Student: What is the target, and how does the starting design sit on it?

Tutor: The target is a DUF4440 domain-containing protein from Pseudomonadota, and the binder is a 66-residue minibinder. Every structure and outcome here is computed, with no affinity measured.

Target: MMSDTETTVRSLYAALERGDAAAALALFDPHIKWTEAKSSPYYQGTVEGVDAVVKTVLEPIANDFDKFVIEPVQFVTESDRCAAFGLYSGPVRATGRHLEADFVHLWTVRDGRLTSFRQYTDGAAWIEAFAKR

Starting design: SNEELKEILKELREKLRQLEEAADKYEKEGPKSEEERQAYLVYRVTLIFIKQAIGRIARKIEELSQ

Here is the predicted structure of the unmutated complex.
């Protein structure tokens, strides 16, 4: 039987895939701490709160990609932490280059809500996809 | 069909316009309650999904026209 921690994390990716904003937002703790990889164009240190995540990560991604695919393929879960391993892909609007980058999303879950996020990703792939030259 | 995709695109663009108008109030004035703040966040994320759907459909129409 899948743990409650992993079920919460999988529910987020399912909500994102079907475009269900209310379901996705309901999974976030109001004070979620969110850290992008330093090599990410969206890195702003650790931001706190759902509004900050939407403003600094989700909206910028939507501006940079017409189609941005997040494909989790493996989950590793222990206690209140879940690592989702997967692949990002999509054409970068400004450069016309195709991003393809591995990721790990490290989530912490408490009381059925996502309380922290940390991204690790293939920084070289991101830098190359966004390079103007 | 290409005509079905064009009709879906028209509907999505109209929905985008409506949601942008609803969100604009909160952007200019700020939400005045927690309920308004939650609704505003839902609108912002829904706009993200609609913009991505518009982009996918517009690209598919272009591909079918070649």
């Amino acid at each position: 039987m899948m743990s409650d921690t992993e079920t919460t994390v999988r529910s987020l990716y399912a909500a994102l895939e079907r475009g269900d904003a209310a379901a996705a937002l309901a999974l976030f703790d109001p004070h979620i701490k969110w850290t992008e990889a330093k090599s990410s164009p969206y890195y702003q240190g650790t931001v706190e709160g759902v509004d900050a995540v939407v403003k600094t990560v989700l909206e910028p991604i939507a501006n940079d990609f017409d189609k941005f695919v997040i494909e989790p393929v493996q989950f590793v879960t222990e206690s209140d932490r879940c690592a989702a391993f997967g692949l990002y892909s999509g054409p970068v609007r400004a450069t016309g280059r195709h991003l393809e980058a591995d990721f790990v999303h490290l989530w912490t879950v408490r009381d059925g809500r996502l309380t922290s996020f940390r991204q690790y990703t293939d920084g070289a792939a991101w830098i190359e996809a966004f390079a103007k030259r | 069909s290409n005509e079905e995709l064009k009709e879906i695109l028209k509907e999505l663009r109209e929905k985008l316009r409506q949601l942008e108008e609803a969100a604009d109030k909160y952007e200019k004035e700020g939400p005045k309650s927690e309920e308004e703040r939650q609704a505003y966040l839902v609108y912002r994320v829904t706009l993200i999904f609609i913009k991505q759907a518009i982009g996918r459909i517009a690209r598919k129409i272009e591909e079918l026209s070649q």

The binder uses its second helix. Its Leu41, Val42, Val45, Ile48 and Phe49 cover a largely nonpolar target surface that includes Leu16, Ala21, Leu25, Val50, Val54 and Leu58. Binder Arg44 forms salt bridges with target Asp51 and Glu59. Farther along, binder Arg56 lies against target Lys67, and binder Arg59 pairs with target Asp66.

Student: Is the Gly55Glu variant predicted to bind more strongly or more weakly than the starting design?

Tutor: More weakly. Binder Gly55 has no steady target contact, yet with glutamate the complex cannot be modelled with confidence. The added bulk, or a negative charge near target Asp66, may be unwelcome.

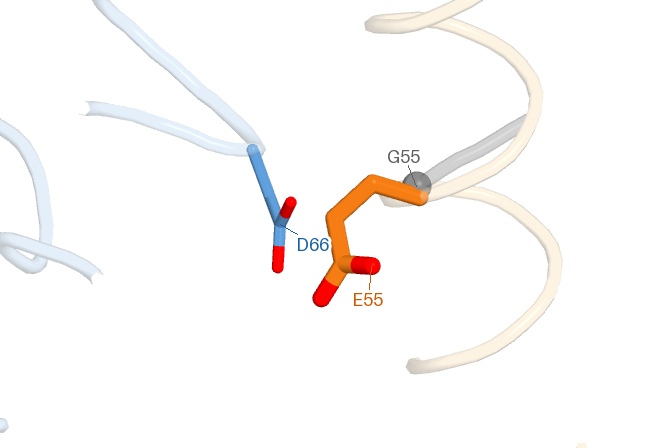
Gly55Glu laid onto the earlier pose near target Asp66, with the old side chain in gray, the new in orange and target residues in blue. Each close-up shows one of several predicted models, with close polar atoms joined by dashes; the text follows the consensus of the predictions, so the two can differ.

Student: Is Ile48Ser+Gly55Ser a predicted upgrade?

Tutor: No, a large downgrade, with no reliable pose. Binder Ile48 rests on target Leu58, Glu59 and Ala62, and a small, polar serine would cover them poorly. That is a plausible cause, but position 55 changes too.

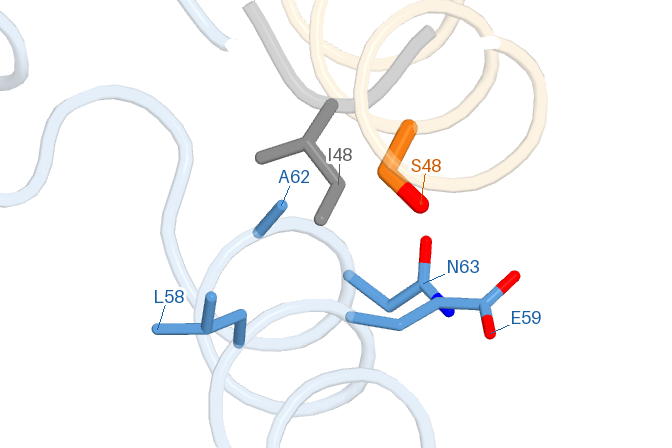
Ile48Ser beside target Leu58, Glu59, Ala62 and Asn63.

Student: After Leu41Val+Phe49Gln, how well should it bind?

Tutor: Probably far less well, and its placement becomes uncertain. Binder Leu41 touches target Val50 and Asp51, while Phe49 covers target Leu16, Gly19, Asp20 and Ala21. Shortening one and making the other polar could weaken both patches.

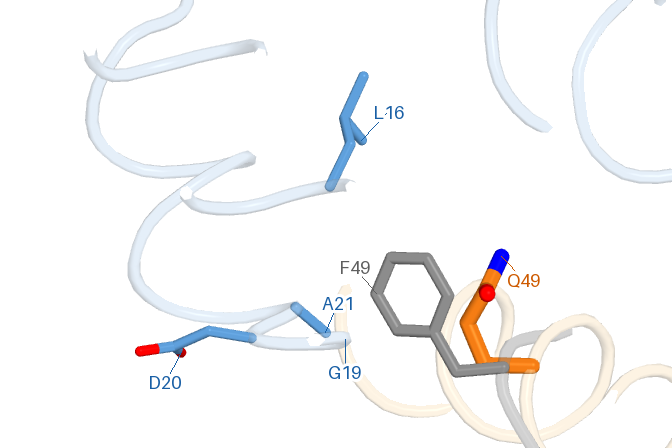
Phe49Gln laid onto the earlier pose by target Leu16, Gly19, Asp20 and Ala21.

Student: Is Arg37Lys+Leu41Gln expected to be stronger or weaker?

Tutor: Weaker, with no dependable pose. Binder Arg37 only grazes target Asp51, and lysine keeps its charge. I suspect the polar glutamine beside target Val50, though the pair does not separate the effects.

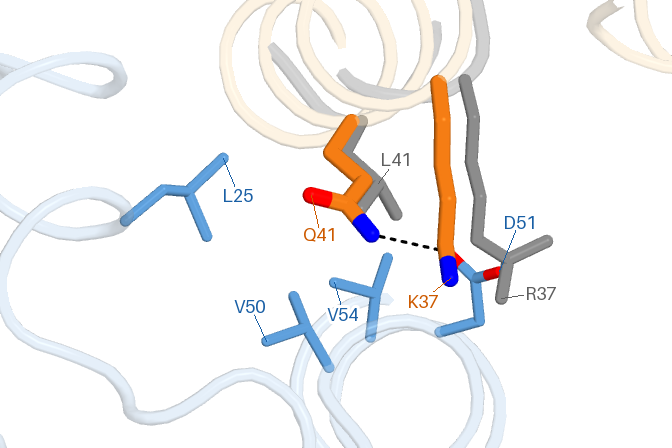
Arg37Lys+Leu41Gln with target Leu25, Val50, Asp51 and Val54.

Student: Is Arg56Glu an upgrade in the predictions?

Tutor: Yes, an upgrade. Binder Arg56 puts a positive charge against target Lys67, itself positive. Glutamate keeps that packing and adds a salt bridge, which likely explains the gain. This variant becomes the running best.

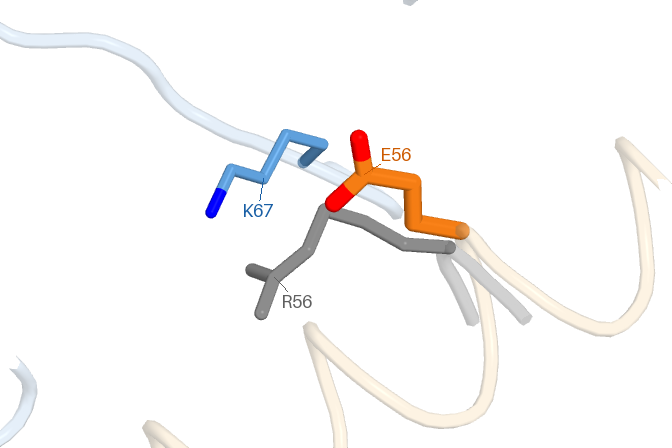
Arg56Glu beside target Lys67.

Student: With Val45Arg+Phe49Trp added to that, how well is it expected to bind?

Tutor: Far less well, with no convincing pose. Binder Val45 nestles against target Ala21, Leu25 and Val54, an awkward place for a long, charged arginine. Tryptophan may also overfill the site of Phe49. Either could be responsible.

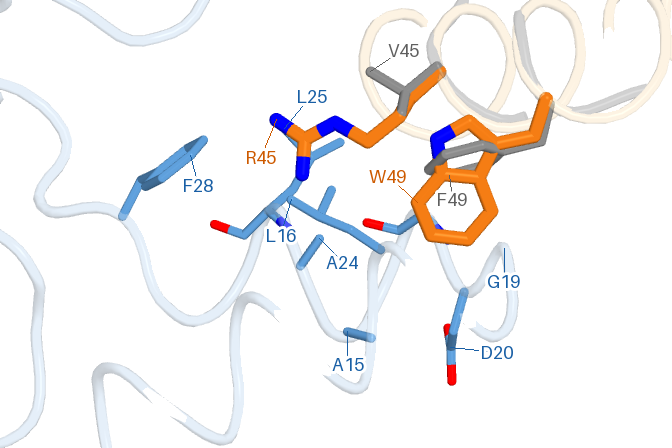
Val45Arg+Phe49Trp laid onto the earlier pose near target Leu16, Gly19, Ala21 and Leu25.

Student: Does Leu41Ile come out stronger or weaker than the running best?

Tutor: Weaker, as modelled. Isoleucine touches target Leu25 instead of Val50 and Asp51, and binder Arg44 now sits against the similarly charged target Lys55. The two isomers branch at different points, so shape seems to matter as well as hydrophobicity.

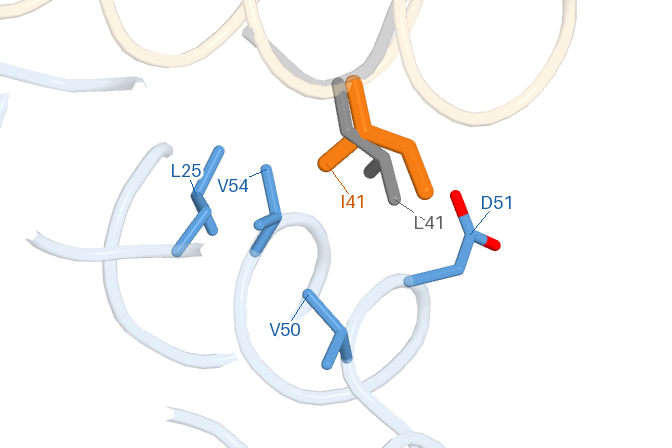
Leu41Ile among target Leu25, Val50, Asp51 and Val54.

Student: Is Leu41Asp a predicted upgrade?

Tutor: No, a downgrade. Aspartate still reaches target Val50 but brings its negative charge close to target Asp51. Binder Val42 also loses touch with target Leu25, and Val45 with target Val54. Repulsion may be loosening the neighboring packing.

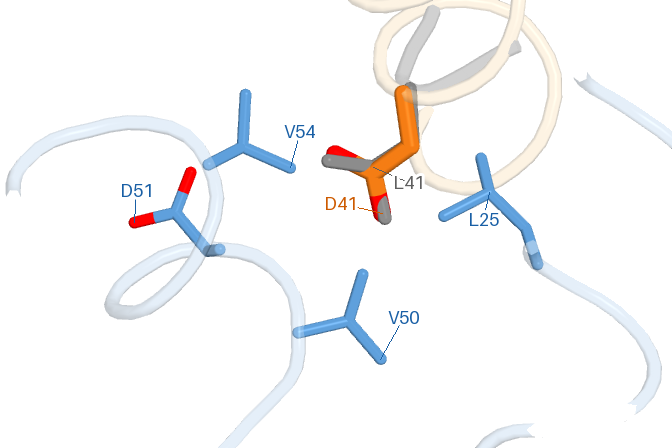
Leu41Asp among target Leu25, Val50, Asp51 and Val54.

Student: After Ile48Lys, how well should it bind?

Tutor: Probably far less well, and no trustworthy pose emerges. Target Glu59 might look like a partner for lysine, but binder Ile48 also covers target Leu58 and Ala62. Burying a charge there probably costs more than any pairing repays.

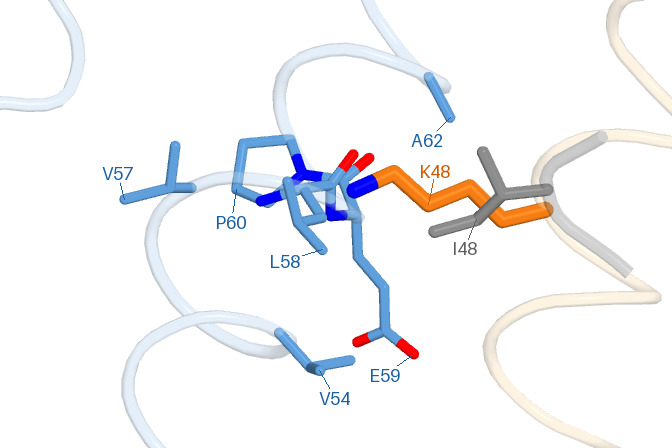
Ile48Lys laid onto the earlier pose near target Leu58, Glu59 and Ala62.

Student: Is Leu41Met+Glu56Arg predicted to be stronger or weaker?

Tutor: Much weaker, with its position unresolved. Restoring arginine gives up the salt bridge to target Lys67. But the starting design holds a pose with that same arginine and differs only at position 41, so methionine also seems a poor replacement against target Val50 and Asp51.

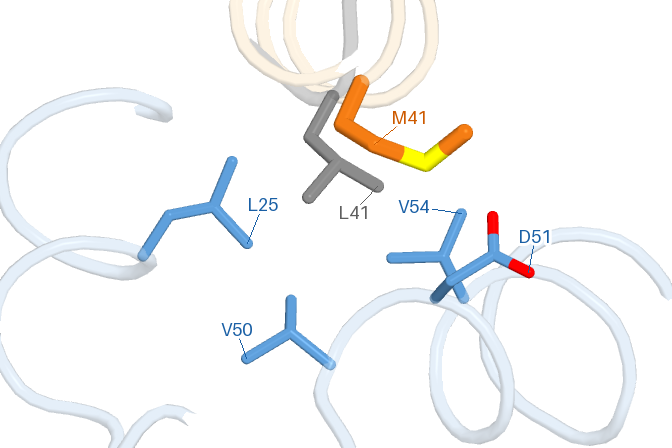
Leu41Met with target Leu25, Val50, Asp51 and Val54.

Student: Would Phe49Tyr be an upgrade?

Tutor: No, a large predicted downgrade, leaving no reliable pose. In the running best, binder Phe49 lies on target Leu16, Gly19 and Ala21. Tyrosine adds only a hydroxyl, which suggests little tolerance there for extra size or polarity.

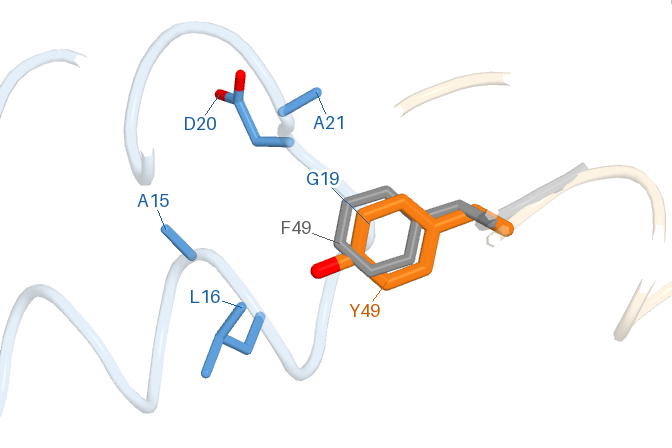
Phe49Tyr beside target Ala15, Leu16, Gly19, Asp20 and Ala21.

Student: How well is it expected to bind after Ile48Met+Phe49Gln?

Tutor: Far less well, and it cannot be placed confidently. Methionine brings a longer, more flexible chain to target Leu58, Glu59 and Ala62, while glutamine removes the ring from target Leu16. Both variants containing Phe49Gln fare badly, but neither isolates it.

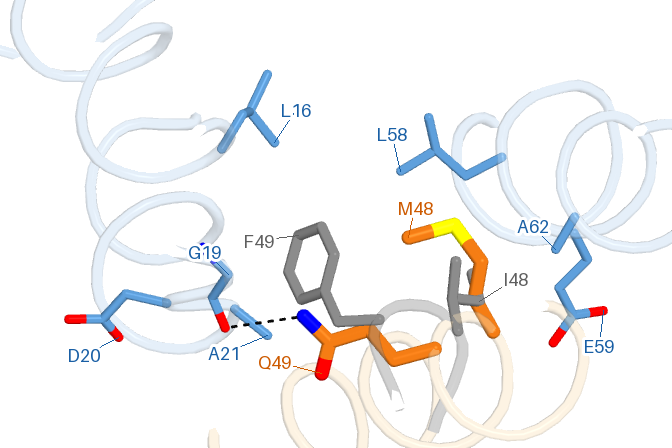
Ile48Met+Phe49Gln with target Leu16, Gly19, Ala21, Leu58, Glu59 and Ala62.

Student: Is Val42Leu+Glu56Tyr stronger or weaker in the predictions?

Tutor: Much weaker, without a dependable pose. Binder Val42 fits against target Ala22 and Leu25, where leucine may be too large, and tyrosine cannot keep the salt bridge to target Lys67. Their shares of the loss are unknown.

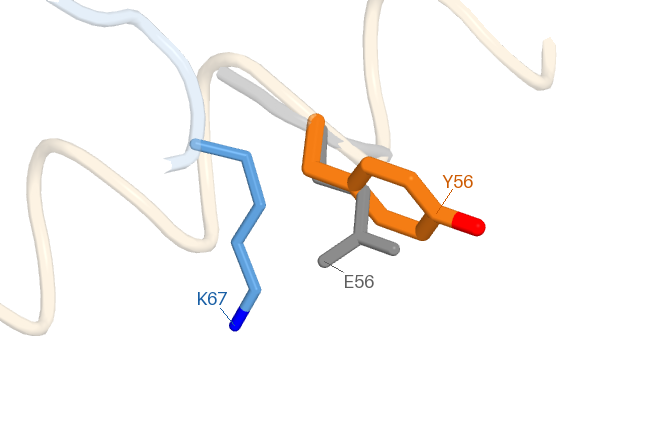
Glu56Tyr laid onto the earlier pose beside target Lys67.

Student: Is Ala23Ile+Glu35Lys a predicted upgrade?

Tutor: Yes, and both substitutions join the running best. Neither position 23, in the binder's first helix, nor 35, in its second, steadily touches the target before or after. The contacts do not explain the gain, and neither substitution can be credited alone.

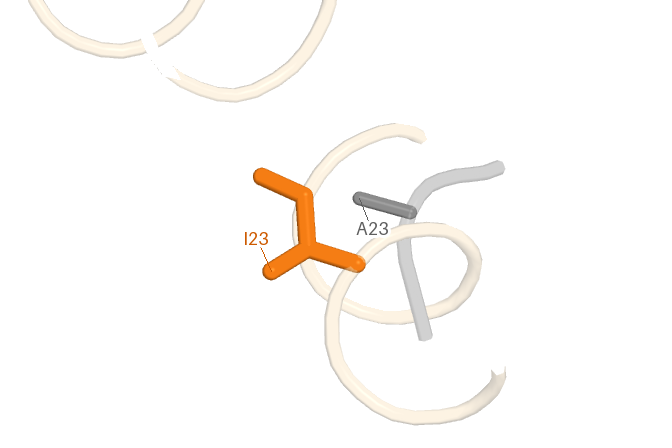
Ala23Ile, with no target residue close enough to draw.

Student: After Ile48Val, how well should it bind?

Tutor: Probably better than before. Valine keeps the contacts with target Leu58, Glu59 and Ala62, and binder Gln52 gains a hydrogen bond to the backbone of target Phe65. A smaller but still nonpolar side chain may let the helix settle closer to that loop. This substitution is carried forward.

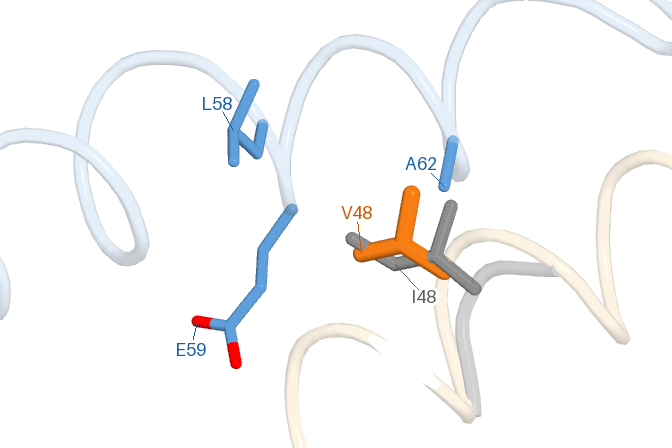
Ile48Val against target Leu58, Glu59 and Ala62.

Student: Is Ala39Asp expected to be stronger or weaker than the running best?

Tutor: Weaker. Neither residue makes steady contact with the target, so the interface offers no explanation. Aspartate favors helices less than alanine does, which might contribute.

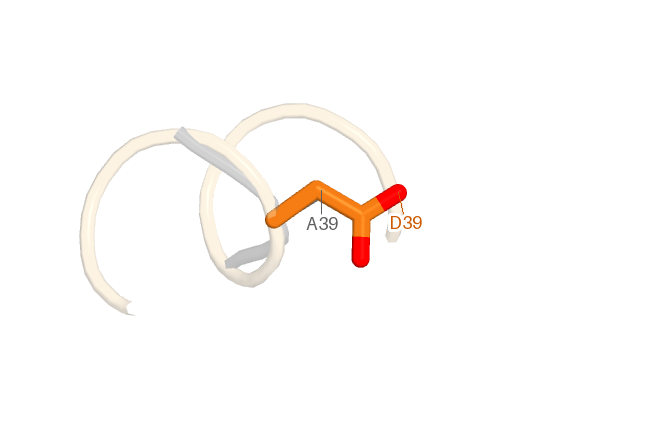
Ala39Asp, with no target residue near enough to show.

Student: Which design comes out best overall?

Tutor: The one carrying Ala23Ile+Glu35Lys+Ile48Val+Arg56Glu. It is predicted to bind far better than the start, with a confidently modelled interface.

Final design: SNEELKEILKELREKLRQLEEAIDKYEKEGPKSEKERQAYLVYRVTLVFIKQAIGEIARKIEELSQ

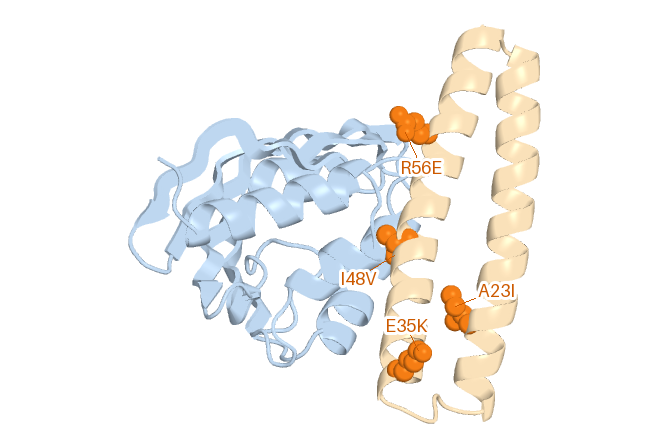
The whole final complex, with the target pale blue, the binder pale orange and the side chains that differ from the start as orange spheres.

Student: So what does this target want from a binder?

Tutor: The predictions favor a closely fitted nonpolar face on the binder's second helix. That means leucine at 41 by target Asp51, valine at 48 against target Leu58 and Ala62, and phenylalanine at 49 over target Leu16, Gly19 and Ala21. Valines at 42 and 45 cover target Leu25, though they are only ever replaced alongside other substitutions.

Around that face, the favored design has complementary polar groups. Binder Arg44 pairs with target Asp51 and Glu59, and Glu56 with target Lys67. Binder Lys51 hydrogen-bonds to target Asn63, and Gln52 to the backbone of target Phe65 and Phe68, while Arg59 rests on target Asp66 and Pro91. Of these, only position 56 is varied, and it prefers the negative charge.

The predictions argue against charges in the nonpolar face, like charges facing each other, glutamate at 55 and aspartate at 39. Even near matches, such as isoleucine at 41 or tyrosine at 49, are expected to weaken binding.